# Designing a minibinder for a bacterial YbhB/YbcL family protein

The target is a bacterial Raf kinase inhibitor-like protein of the YbhB/YbcL family.

Target sequence: MTTVLLAIALTIFSPSFEAGGLLPVQFSGYGEDISPELVLENLADEAKYLVVSFCDEDMPFTDEYCHWVCWNIPATDRIPENIPSGAEIDEPFHAVQGVGYGRHKYRGPKPPFHAKHNYHFTVYALDAELNLPSSATLKDVKKAMEGHILQEATIRCWYQKE

Starting binder sequence: SLKELVDAFERLYRAFKREKDEGPDKATDDEKRMLRDMKRQLAFMKRMLEENKGLGVDSPAHKALVAELRQQRVFLLFRYW

All structures and binding outcomes here are computed predictions, not experimental measurements.

## Trial 1: L77F

The starting binder is the current lead, and its Leu77, in helix 3, rests against target Phe61. Per the model, L77F probably impairs recognition of the target. The variant cannot be placed reliably, so the reason is an inference: a rigid ring may fit poorly here.

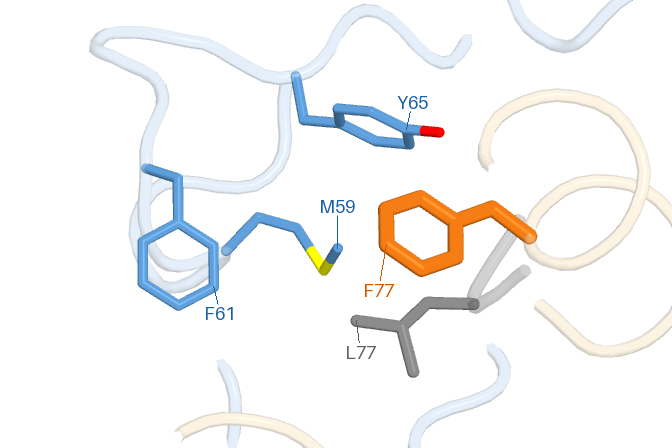
L77F near target Met59, Phe61 and Tyr65, with the old side chain gray, the new one orange and target residues blue. Each close-up shows one of several predicted models, with close polar atoms joined by dashes; a bond that most other predictions lack is treated as absent in the text.

## Trial 2: L35A

Binder Leu35, in helix 2, touches target Phe113. When you put L35A into the binder, predicted affinity falls. No dependable complex emerges; alanine is probably too short to reach the ring.

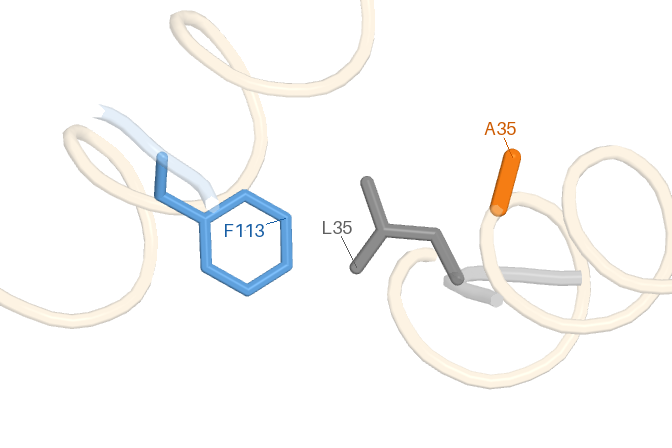
L35A beside target Phe113.

## Trial 3: L12Q

Binder Leu12, in helix 1, lies against target Pro60 and Phe61. L12Q is expected to weaken the complex. Its new contacts are uncertain, but a polar amide likely suits this nonpolar patch poorly.

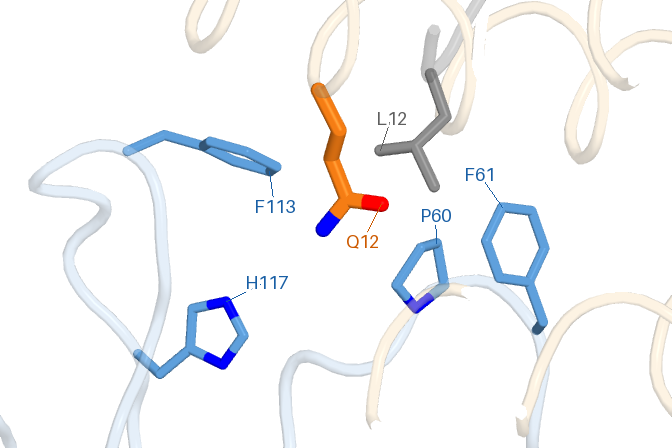
L12Q with target Pro60, Phe61, Phe113 and His117.

## Trial 4: L12F, E31W and Y80F

Binder Leu12 meets target Pro60 and Phe61, while binder Tyr80, in helix 3, grazes target Lys110. Binder Glu31, in helix 2, contacts target Pro112 and Phe113, hydrogen-bonds to the latter's backbone and forms a salt bridge with target Lys161.

Introducing L12F, E31W and Y80F decreases predicted affinity. No reliable structure results, and the loss cannot be assigned to any one mutation.

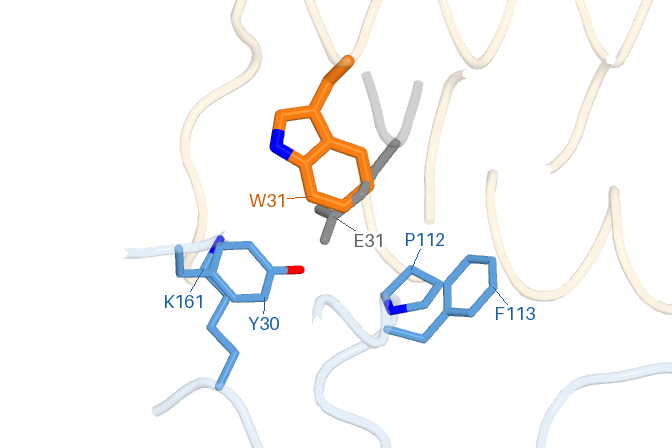
E31W with target Tyr30, Pro112, Phe113 and Lys161.

## Trial 5: R73W

Binder Arg73, in helix 3, leans on target Phe61. Introduce R73W and you get essentially no shift in modelled binding, so the current lead stays.

Tryptophan meets target Pro60 instead. Binder Leu5 and Ala8 gain target Phe61, and binder Val74 gains target Tyr65, but binder Phe9 and Leu12 lose their contacts. These changes may cancel.

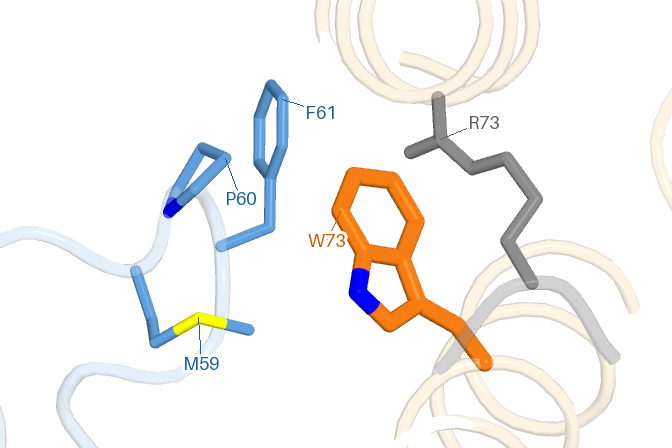
R73W with target Met59, Pro60 and Phe61.

## Trial 6: K32R, F78G and W81H

Binder Lys32, in helix 2, has no steady partner; binder Phe78, in helix 3, touches target Tyr65, Tyr101 and Gly102. The binder's terminal Trp81 nestles among target Met59, Pro60, Pro111, Pro112 and His117, its backbone hydrogen-bonding to target Tyr101 and Arg107.

Together, K32R, F78G and W81H appear to impair predicted binding, leaving no trustworthy complex. Histidine may fill the tryptophan's site poorly, but this trial cannot separate the mutations.

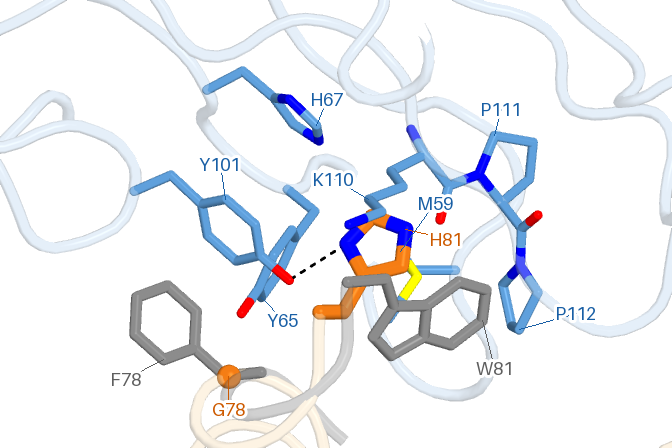
W81H and F78G with target residues including Met59, Tyr65, Tyr101 and Pro112.

## Trial 7: E19D

Binder Glu19, in helix 1, touches target Phe113. Per the model, E19D probably leaves recognition intact, and it is not carried forward. Aspartate keeps that contact and hydrogen-bonds to target His114, perhaps gaining little because water competes for the same groups.

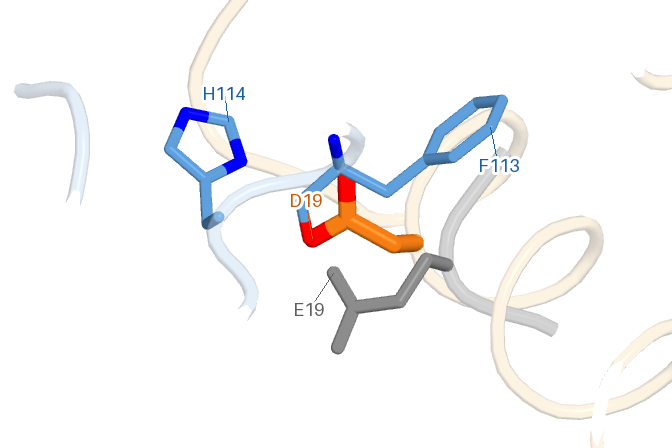
E19D beside target Phe113 and His114.

## Trial 8: Y80Q

Binder Tyr80 only brushes target Lys110. When you put Y80Q into the binder, computed affinity falls. The variant has no well-defined placement, and so slight an original contact does not explain the loss.

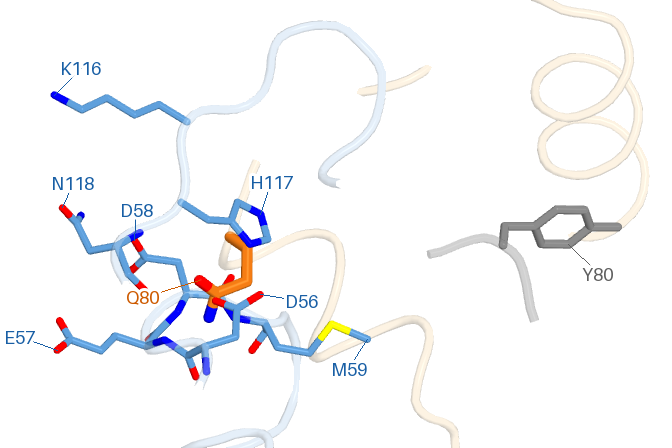
Y80Q laid onto the earlier design's pose, with target residues including Asp56, Met59 and His117.

## Trial 9: F9L

Binder Phe9, in helix 1, sits against target Phe61. F9L is expected to weaken the complex. The new geometry is uncertain; the smaller leucine may cover the target's ring less well.

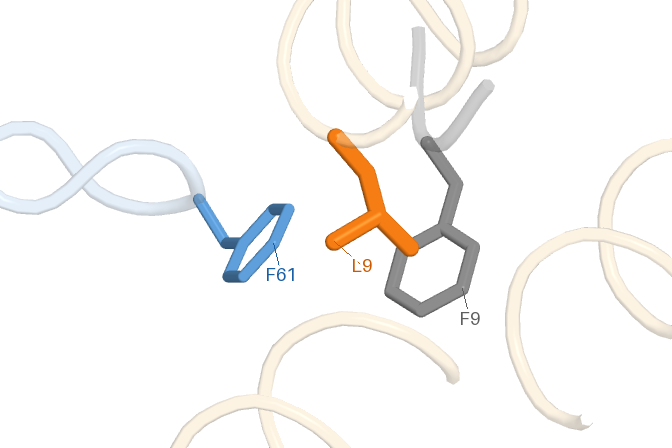
F9L beside target Phe61.

## Trial 10: E19A, D30S and E31S

Binder Glu19 touches target Phe113, binder Asp30 in helix 2 grazes target Lys110, and binder Glu31 engages target Pro112, Phe113 and Lys161. Introducing E19A, D30S and E31S decreases predicted affinity, with no reliable complex. Lost packing and reduced negative charge near the target's lysines could both contribute.

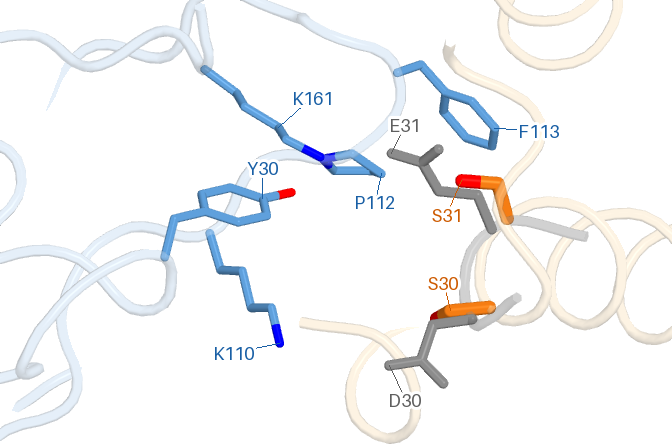
E31S and D30S with target Tyr30, Lys110, Pro112, Phe113 and Lys161.

## Trial 11: F78L

Binder Phe78 contacts target Tyr65, Tyr101 and Gly102. Introduce F78L and you get about the same modelled binding, so the current lead stays. Leucine keeps both tyrosines and trades target Gly102 for Met59, suggesting that the ring is dispensable.

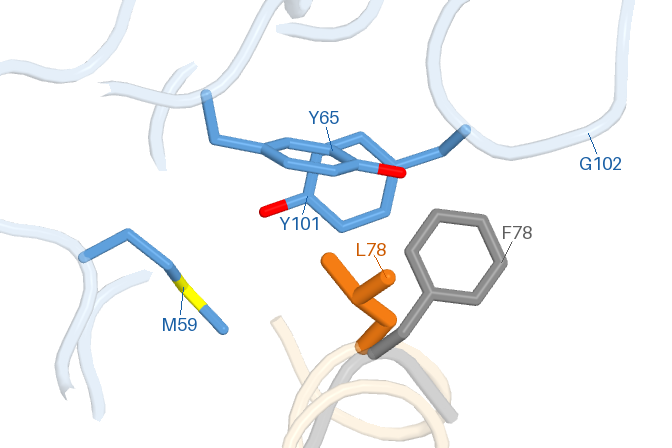
F78L with target Met59, Tyr65, Tyr101 and Gly102.

## Trial 12: E31D

Binder Glu31 reaches target Pro112, Phe113 and Lys161. E31D appears to impair predicted binding. The new contacts are unresolved, but aspartate keeps the charge on a shorter chain, so charge alone seems insufficient.

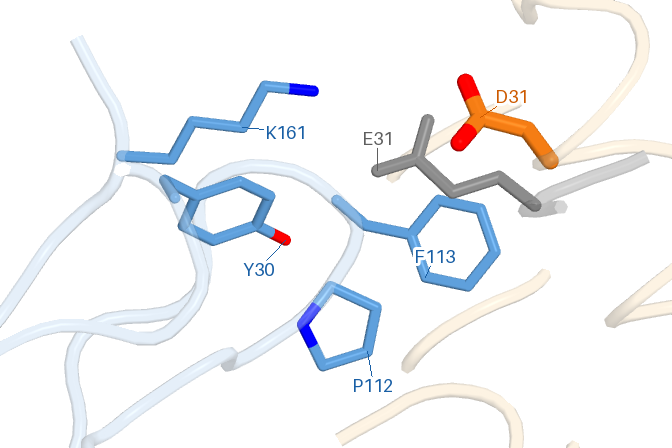
E31D with target Tyr30, Pro112, Phe113 and Lys161.

## Trial 13: L77M

Binder Leu77 touches target Phe61. Per the model, L77M probably leaves recognition intact, and it is not retained.

Methionine meets target Met59 and Phe61; binder Ala8 gains target Phe61, while binder Trp81 loses target Pro111. A flexible chain may adapt where the phenylalanine of trial 1 cannot.

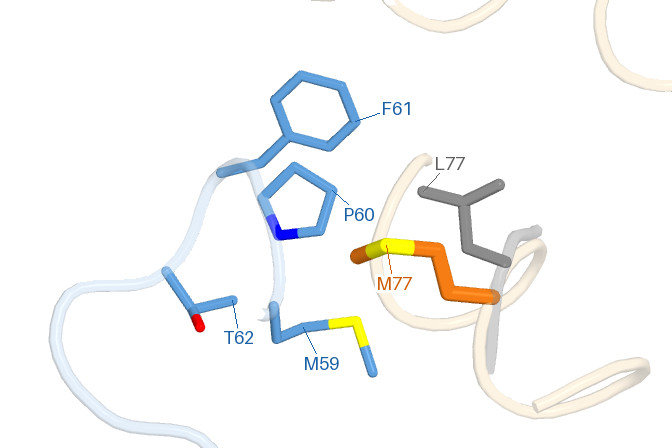
L77M with target Met59, Pro60, Phe61 and Thr62.

## Trial 14: E31M

Binder Glu31 combines packing with polar bonds to target Lys161 and the Phe113 backbone. When you put E31M into the binder, predicted affinity falls. No convincing complex forms; methionine presumably gives up those bonds without enough packing in return.

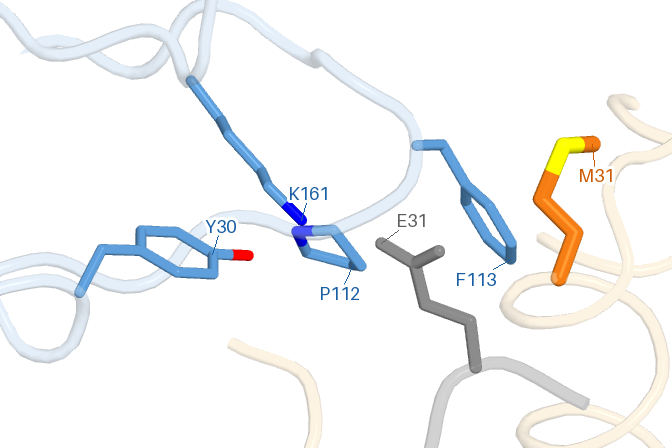
E31M with target Tyr30, Pro112, Phe113 and Lys161.

## Trial 15: F78G

In the current lead, still the starting binder, Phe78 lies against target Tyr65, Tyr101 and Gly102. F78G alone is expected to strengthen the complex greatly, and this variant becomes the current lead.

Glycine only skims target Tyr101 and Arg107, and the binder repositions. Its Ala8 and Arg11 gain target Phe61, and its Leu12 gains target Met59. Meanwhile its Phe9 and Leu12 lose target Phe61, and its Phe16 loses target Phe113.

Removing the side chain may permit a better seating that leucine still obstructs. The loss in trial 6 therefore probably involves the accompanying mutations.

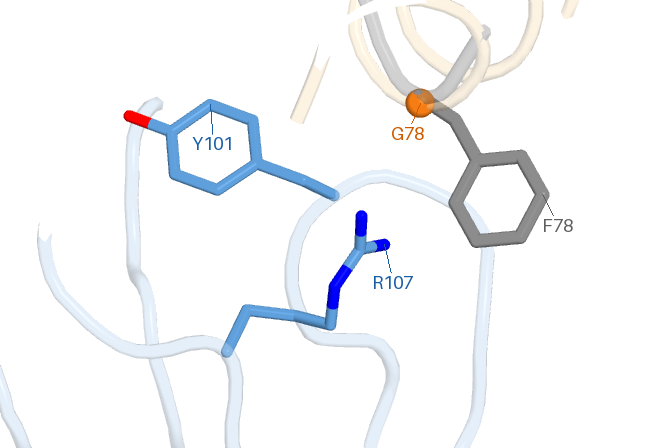
F78G near target Tyr101 and Arg107, with the old binder laid onto the new pose.

## Trial 16: R73A, F75D and W81F

In the current lead, Arg73 forms a salt bridge with target Glu64 and both touches and hydrogen-bonds to target Tyr65. Binder Phe75, in helix 3, has no steady partner. Binder Trp81 rests on target Tyr101, its backbone hydrogen-bonding to target Arg107. Introducing R73A, F75D and W81F increases predicted affinity, and all three are carried forward.

The binder shifts again. Its Ala73 meets target Phe61, while its Asp75 remains unengaged. Binder Phe81 settles among target Met59, Pro60, Pro112 and His117, with a backbone-to-backbone hydrogen bond to target Lys110. Binder Leu5, Phe9 and Leu12 replace Ala8 and Arg11 around target Phe61, and binder Leu12 leaves target Met59. Better nonpolar packing is a plausible cause, though no single mutation can be credited.

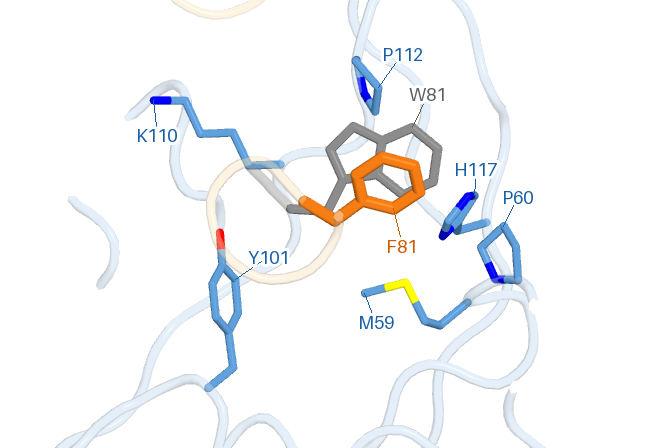
W81F with target Met59, Pro60, Tyr101, Lys110, Pro112 and His117, the old binder laid onto the new pose.

## Trial 17: E31W

Binder Glu31 still contacts target Pro112 and Phe113, with its hydrogen bond and its salt bridge to target Lys161 in place. Introduce E31W and you get an improvement in modelled binding, so the mutation is kept.

Tryptophan spreads across target Tyr30, Lys110, Pro112 and Phe113. Binder Asp25 takes over the salt bridge, and the backbone of binder Tyr80 hydrogen-bonds to target Tyr101, while binder Ala27 and Met34 lose their contacts. The broad ring probably repays the lost polar bonds as methionine does not, although the backgrounds differ. Trial 4's loss may reflect its other mutations or the earlier binding arrangement.

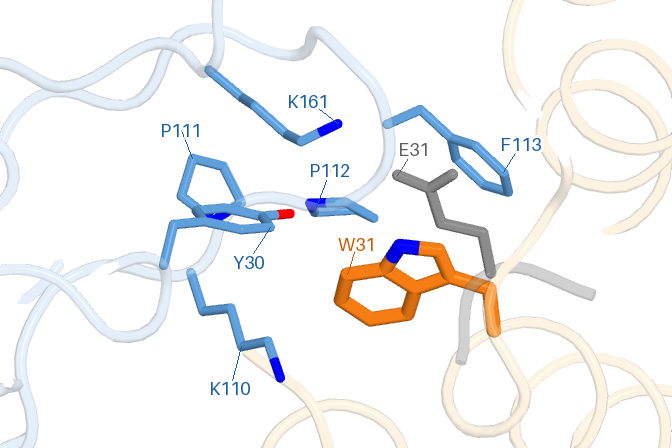
E31W with target Tyr30, Lys110, Pro111, Pro112, Phe113 and Lys161.

## What the predictions favor

The best design carries E31W, R73A, F75D, F78G and W81F. It is predicted to bind far better than the start, with a confidently modelled interface.

Final binder sequence: SLKELVDAFERLYRAFKREKDEGPDKATDDWKRMLRDMKRQLAFMKRMLEENKGLGVDSPAHKALVAELRQQAVDLLGRYF

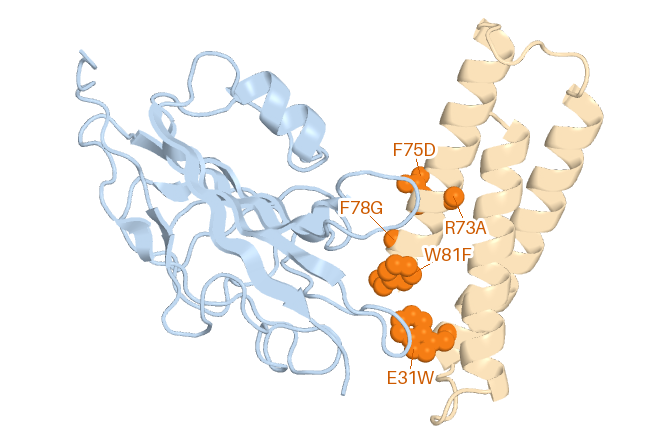
The final complex, with the target pale blue, the binder pale orange and side chains that differ from the start as orange spheres.

The predictions favor nonpolar coverage of two target loops. Around target Phe61, the binder presents Leu5, Phe9, Leu12, Ala73, Val74 and Leu77. An aromatic ring is preferred at binder position 9, leucine at 12, and leucine or methionine at 77. At target Pro112 and Phe113, binder Phe16 and Trp31 supply broad rings, while binder Phe81 spans both loops. Binder Asp25 and Asp30 complement this packing by pairing with target Lys161 and Lys110, respectively.

The largest predicted gain comes from glycine at binder position 78, where room seems more valuable than contact. At least in the starting background, the predictions disfavor glutamine at binder positions 12 and 80, leucine at 9, alanine at 35, phenylalanine at 77, and aspartate or methionine at 31.